# Nanobody substitutions on a helical face of Csm2

The helical site on the CRISPR system Cms protein Csm2, from Pseudomonadota, posed a problem of mixed chemistry. Methionines, alanines and aromatic rings lay among arginines, lysines and a glutamate, so a binder had to cover nonpolar surface while accommodating the charges beside it.

Target sequence: MANHIPGRGTSAPRPNSSNPGYRSSDERARRDDEPNIDTSRIRFGDQIAPTLYSDVAEAAARSIADTSMRDANKATQLRRFYDELVMLQGKVGNSEDRFHAQAPYIQMLKAKVAYAMGRKKVDANFDRLLRHIVDQATDHRSLAQAKLFMEAFMAFYKVHRPQD

Starting nanobody (VHH) sequence: EVQLVESGGGLVQPGGSLTLSCAASGSTSSIVFTAWYRQAPGKKRELVAGIYRFGAAFYMDSVKGRFTISRDNAKNSVYLQMNSLRAEDTAVYYCAATTREMPSSEEDFQYWGQGTLVTVSS

Predicted starting complex, target first:
């Protein structure tokens, strides 16, 4: 009964040889806590892939929709982050000075997604994705690319998780 | 119905350290995010660091690695440990709190302290 390793989950409760074939809680906890999304194709800057807002965004949407956490990654939760990115990009526009003025709030998205993950509203894959996107948004142009990427992502997300 | 009181400001030499405290009182259970802002003379007030109730923290780039924000739930207090202080850190520091989960400007903060002065001077 007792969960001896809650955060790590390295042991099963009655975690002995009398239950062959059962997976330990460690395996399930590691799967839920360890992101596996591949963000390597998501690159902003002067040279972006022709498929950044298509195949790349859709692959990310599929990865995020495929979550084992029952109540995580609902479209309404993810849309809050997209809407904030849209608002921040709107405040920045084409002005690098305004980008620097908004940079703390752009970076704060990383704390906001960590907060949502601690509340089980998003999973570790979305946390990795959003952090990667924010880390790539380093000037007003790459911020605009981040906004467009998330727009495409949200459009594909409806396809891959339609019941939301 | 929430009161915030800052303390710990003062005069310090470059490279020195200070700890700011923000004590909250009143109906604090609805507070989701607490932040430190600062305002240098002639400048707009800017967000420095913030912390969620669960401990997720944020820092502006210029203070990351030098400042640490923390909270003590038993004392309803938030602290800003400031190390390796520079002249550019001279400002009045304000504690601010909000019930909003995703604040995006200082106008989203409902509660503000009176400020505490930090002066970094050789």
């Amino acid at each position: 009964m007792a969960n001896h390793i809650p955060g790590r989950g390295t042991s099963a409760p009655r975690p002995n040889s009398s239950n062959p074939g059962y997976r330990s809680s460690d395996e399930r906890a590691r799967r839920d806590d360890e992101p596996n999304i591949d963000t390597s194709r998501i690159r902003f800057g002067d040279q972006i892939a022709p498929t950044l807002y298509s195949d790349v965004a859709e692959a990310a949407a599929r990865s995020i929709a495929d979550t084992s956490m029952r109540d995580a990654n609902k479209a309404t939760q993810l849309r809050r982050f997209y809407d904030e990115l849209v608002m921040l990009q709107g405040k920045v526009g084409n002005s690098e000075d305004r980008f620097h003025a908004q940079a703390p709030y752009i970076q704060m998205l990383k704390a906001k997604v960590a907060y949502a993950m601690g509340r089980k509203k998003v999973d570790a894959n979305f946390d990795r994705l959003l952090r990667h996107i924010v880390d790539q948004a380093t000037d007003h142009r790459s911020l605009a690319q981040a906004k467009l990427f998330m727009e495409a992502f949200m459009a594909f997300y409806k396809v891959h998780r339609p019941q939301d | 119905e929430v009161q915030l009181v800052e303390s710990g400001g003062g005069l310090v030499q470059p490279g020195g350290s200070l700890t700011l405290s923000c004590a909250a009182s009143g109906s604090t259970s609805s507070i989701v995010f607490t932040a430190w802002y600062r305002q240098a003379p002639g400048k707009k007030r800017e967000l420095v660091a913030g912390i969620y109730r669960f401990g997720a923290a944020f820092y502006m780039d210029s203070v990351k690695g030098r400042f640490t924000i923390s909270r003590d739930n038993a004392k309803n207090s938030v602290y800003l440990q400031m190390n390796s202080l520079r002249a550019e850190d001279t400002a009045v520091y304000y504690c601010a709190a909000t019930t909003r989960e995703m604040p995006s400007s200082e106008e989203d903060f409902q509660y503000w302290g009176q400020g505490t002065l930090v002066t970094v001077s050789s």

Residues were numbered sequentially along each chain, without an antibody numbering scheme. All structures and binding outcomes were predictions, and none was tested by experiment. Each design was made from, and compared with, the best so far, called the template.

## 1. M102E

With M102E in CDR3, computed binding went down. Met102 had rested against target Arg80, Phe81, Glu84 and Lys112, whereas the glutamate design could not be placed reliably. Despite the basic neighbours, a carboxylate probably fitted poorly beside target Phe81 and Glu84.

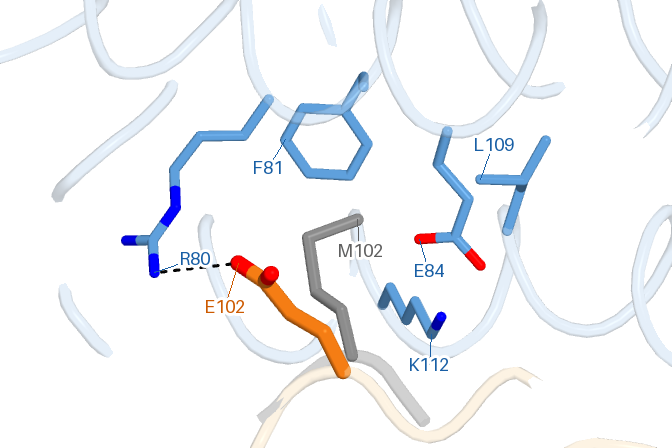
M102E, with the old side chain in gray, the new in orange, and target Arg80, Phe81, Glu84, Leu109 and Lys112 in blue. Here and below, any dashes link polar atoms that lie close in one sampled model; the discussion ignores those that don't recur across predictions.

## 2. A56V

The CDR2 substitution A56V was expected to help, and this design became the template. Ala56 had only grazed target Ala111, Ala114 and Tyr115, while valine settled against both alanines. Its extra methyl groups likely filled space above those short side chains.

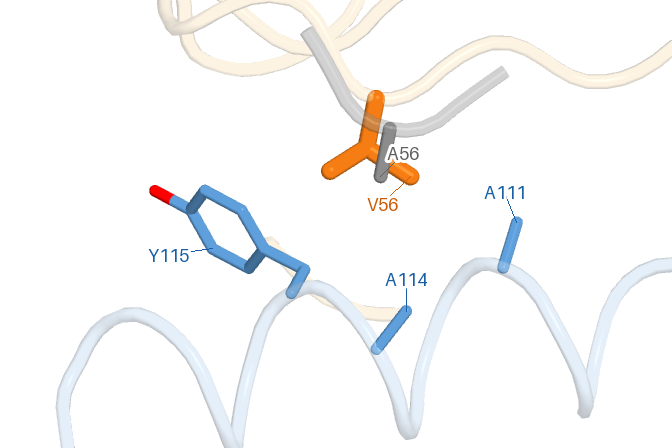
A56V beside target Ala111, Ala114 and Tyr115.

## 3. S104F

S104F in CDR3 sent computed binding down sharply. Ser104 had made glancing contact with target Glu84, Met87, Lys91, Tyr105 and Lys112, and phenylalanine gave no dependable bound arrangement. The space around the serine may have been too tight for a ring.

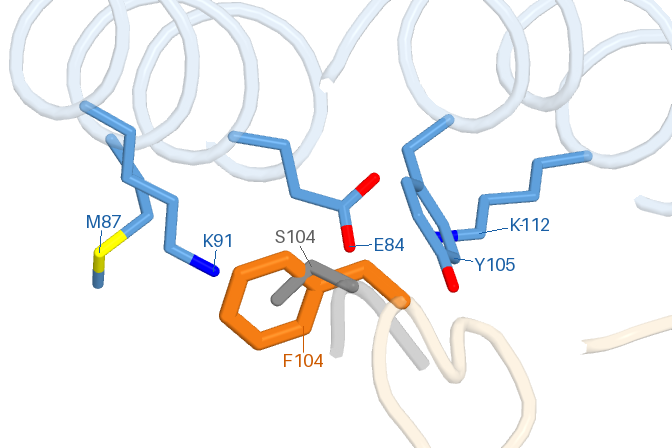
S104F among target Glu84, Met87, Lys91, Tyr105 and Lys112.

## 4. S105Q

S105Q, also in CDR3, left computed binding about level and was not kept. Serine had brushed target Lys91 and Tyr105, and the longer glutamine formed a hydrogen bond to that lysine. The bond perhaps did little more than replace bonds to water.

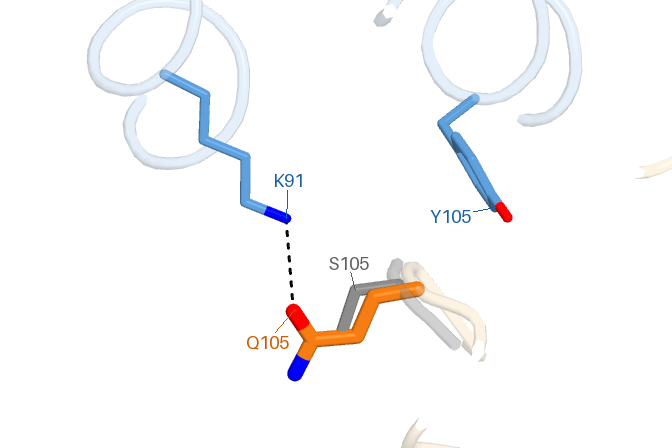
S105Q near target Lys91 and Tyr105.

## 5. M102D

The CDR3 substitution M102D was expected to hurt badly. Methionine had lain against target Arg80, Phe81, Glu84 and Lys112, but with aspartate the binder's placement became uncertain. As with glutamate, the likely cause was a charge replacing nonpolar packing, here with less reach as well.

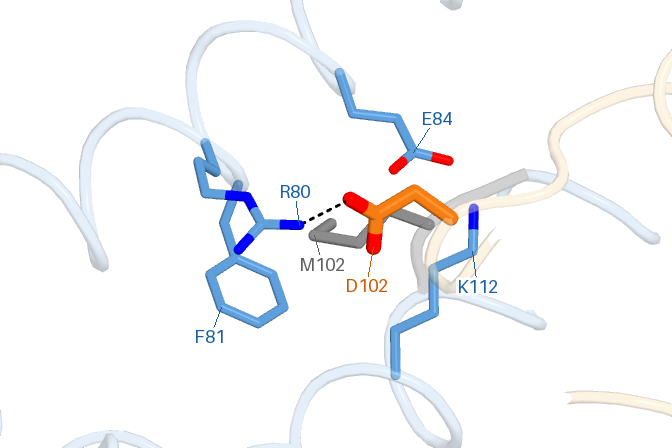
M102D with target Arg80, Phe81, Glu84 and Lys112.

## 6. Y52M

After Y52M in CDR2, computed binding fell steeply. Tyr52 had covered target Ala111, Lys112 and Tyr115, and the methionine design yielded no trustworthy complex. A flexible chain presumably could not stand in for the broad, rigid ring.

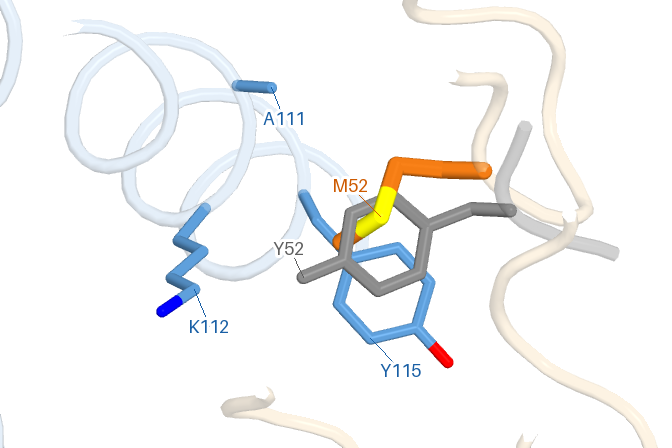
Y52M beside target Ala111, Lys112 and Tyr115.

## 7. F54N

F54N in CDR2 raised computed binding greatly and was carried forward with Val56. Phe54 had leaned on target Tyr115 and Arg119 in the starting design, but in the template it only skimmed Tyr115. Asparagine fitted against that ring. A compact polar group may have suited this edge better than a poorly buried phenyl, though the contacts did not fully explain so large a gain.

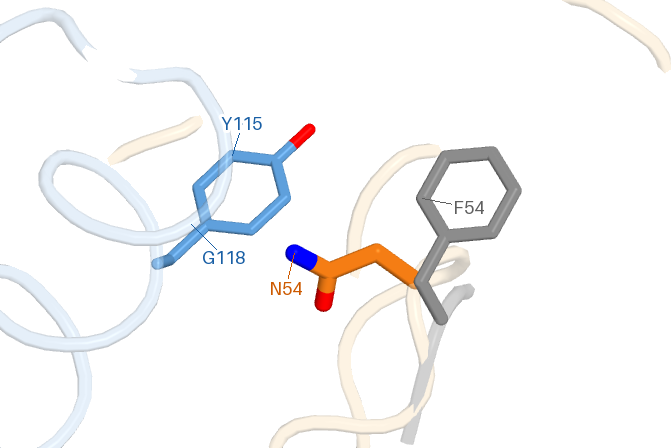
F54N with target Tyr115 and Gly118.

## 8. P103W

P103W in CDR3 was expected to hurt. Tryptophan preserved proline's backbone hydrogen bond to target Lys112 and added packing against Tyr105, Met108 and Lys112. The binder shifted, however: its Ser104 gained contact with target Leu88 and a hydrogen bond to Lys91, while its Met102 lost target Lys112. The displacement, or the loss of proline's rigidity, may have outweighed the additions.

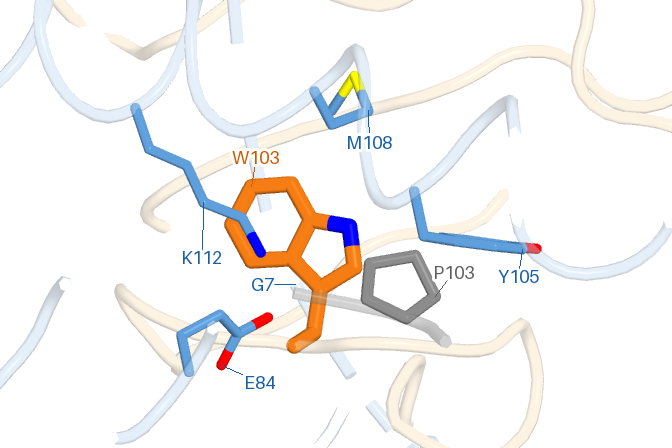
P103W among target Glu84, Tyr105, Met108 and Lys112.

## 9. Y52H

With Y52H in CDR2, computed binding went far down. Histidine held on to target Ala111 and Tyr115 but lost tyrosine's contact with Lys112. Binder Phe33 gained target Ala111 and Lys112, and binder Pro103 gained Met108, yet binder Val32 and Asn54 came off target Tyr115 and binder Val56 off Ala114. The smaller, more polar ring seemed unable to support the surrounding packing.

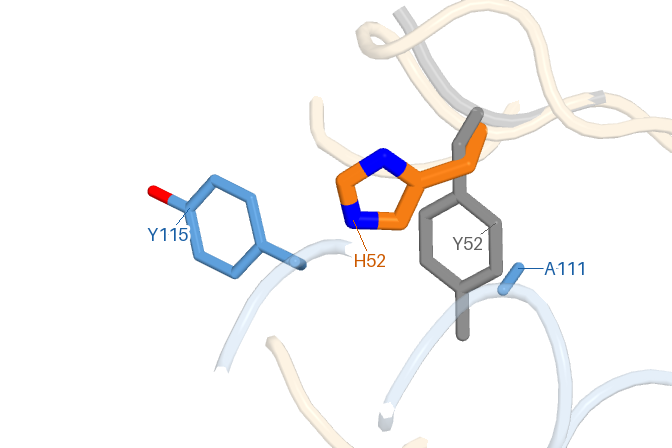
Y52H with target Ala111 and Tyr115, the old binder overlaid on the new pose.

## 10. R53D

R53D in CDR2 moved computed binding up and joined Val56 and Asn54 in the template. Arginine had scarcely met target Tyr115, whereas aspartate lay against it and formed a hydrogen bond. The short carboxylate probably made a well-placed acceptor, and the charge reversal may also have suited this lysine- and arginine-rich face.

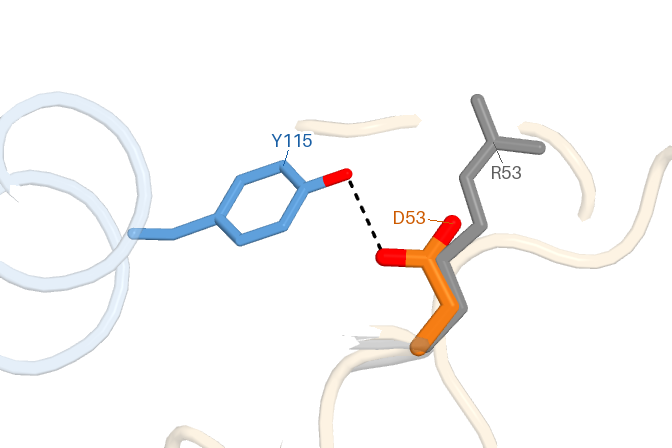
R53D next to target Tyr115.

## 11. F33W

The CDR1 substitution F33W was expected to hurt severely. Both rings sat against target Met108, so the contacts left the result unexplained. The larger indole may have been harder to accommodate.

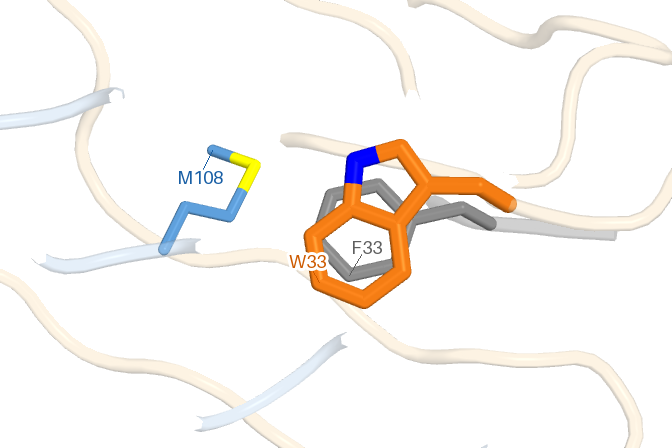
F33W next to target Met108.

## 12. M102R

M102R in CDR3 drove computed binding far down. Arginine retained methionine's packing with target Arg80, Phe81 and Lys112, lost that with Glu84, and brought a positive charge close to Arg80. Binder Glu101 lost its salt bridge to that arginine, and binder Phe58 parted from target Ala111. Repulsion was a plausible cause, and together with the acidic designs this suggested a preference for an uncharged side chain.

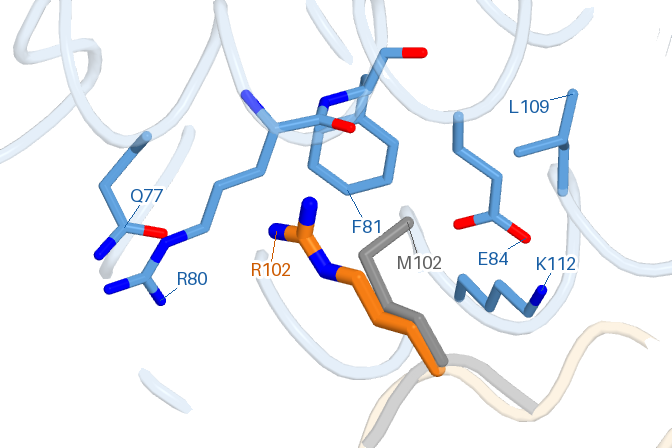
M102R among target Gln77, Arg80, Phe81, Glu84, Leu109 and Lys112.

## 13. Y52F

Y52F in CDR2 left computed binding essentially unchanged, and the template kept tyrosine. Phenylalanine covered the same target residues, Ala111, Lys112 and Tyr115, while binder Pro103 gained packing against that lysine. Set beside methionine and histidine, this implied that the six-membered ring mattered and the hydroxyl was dispensable.

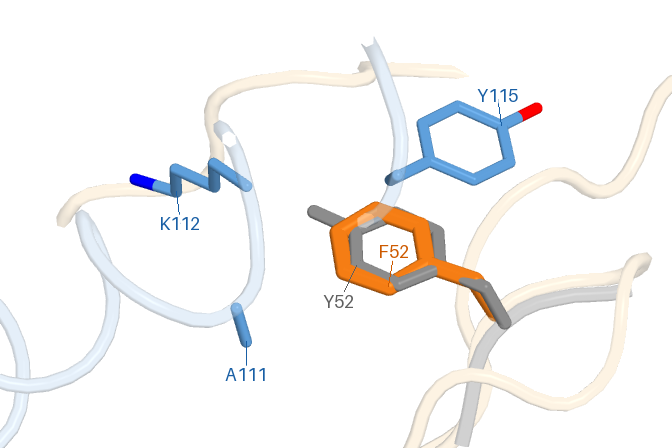
Y52F beside target Ala111, Lys112 and Tyr115.

## 14. S105M

The CDR3 substitution S105M was expected neither to help nor to hurt, so serine stayed. Both side chains made only faint contact with target Lys91 and Tyr105. Like the glutamate-free, polar S105Q design, this one pointed to a tolerant position at the rim.

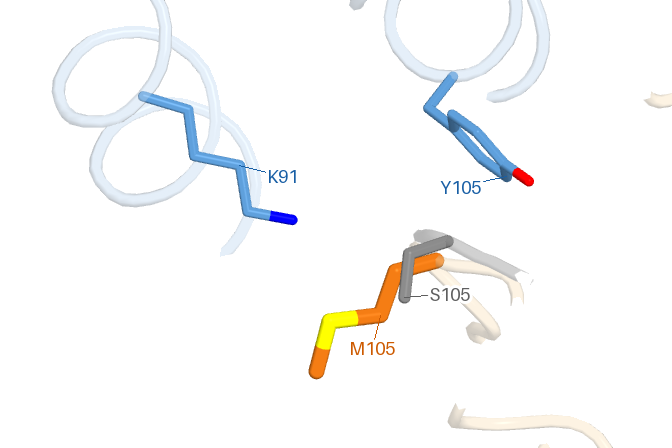
S105M near target Lys91 and Tyr105.

## 15. V56M

With V56M in CDR2, computed binding dropped heavily. Valine had fitted against target Ala111 and Ala114, while methionine kept Ala114 but traded Ala111 for Tyr115. Alanine had apparently been too short for this spot, and methionine too long or flexible.

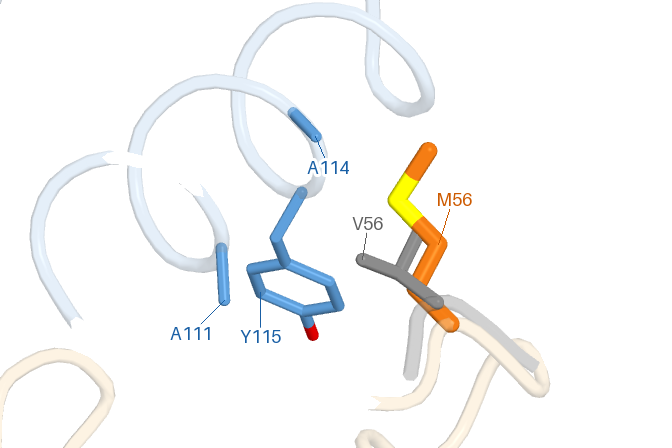
V56M beside target Ala111, Ala114 and Tyr115.

## The resulting nanobody

The best design carried A56V, F54N and R53D, all in CDR2. Its computed binding stood far above that of the start, and its interface was predicted with confidence.

Final sequence: EVQLVESGGGLVQPGGSLTLSCAASGSTSSIVFTAWYRQAPGKKRELVAGIYDNGVAFYMDSVKGRFTISRDNAKNSVYLQMNSLRAEDTAVYYCAATTREMPSSEEDFQYWGQGTLVTVSS

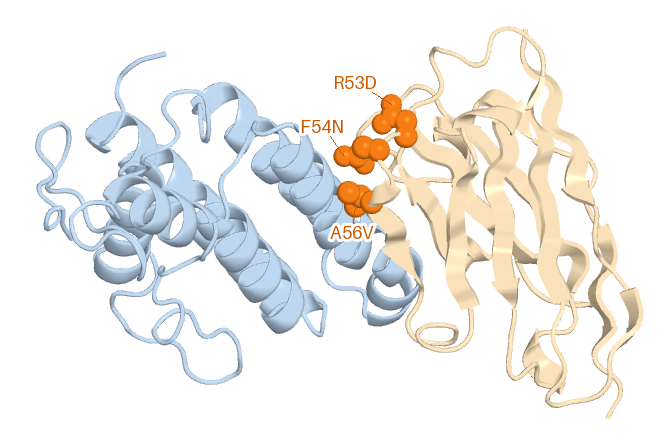
The whole final complex, with the target in pale blue, the binder in pale orange and the side chains that differ from the start as orange spheres.

## What the predictions favored

The predictions favored close packing around target Ala111, Lys112, Ala114 and Tyr115. In the binder, this meant tyrosine or phenylalanine at 52, a hydrogen-bonding aspartate at 53, a compact asparagine at 54 and a short, branched valine at 56, with Phe33 against target Met108. In CDR3 they favored uncharged Met102, Pro103 and a small Ser104, while position 105 accepted each side chain tried.

Other binder contacts were modelled but never varied. Glu101 formed salt bridges to target Arg80 and Arg119, Val32 met target Tyr115, and binder Tyr37, Leu47, Phe58 and Met60 lined the target helix from Pro104 to Ala111.

The predictions disfavored either charge at 102, larger rings at 33, 103 or 104, methionine or histidine at 52, and methionine at 56. Added bulk or an extra contact did not by itself raise computed binding, and the gains all came from small side chains that sat closely against the target.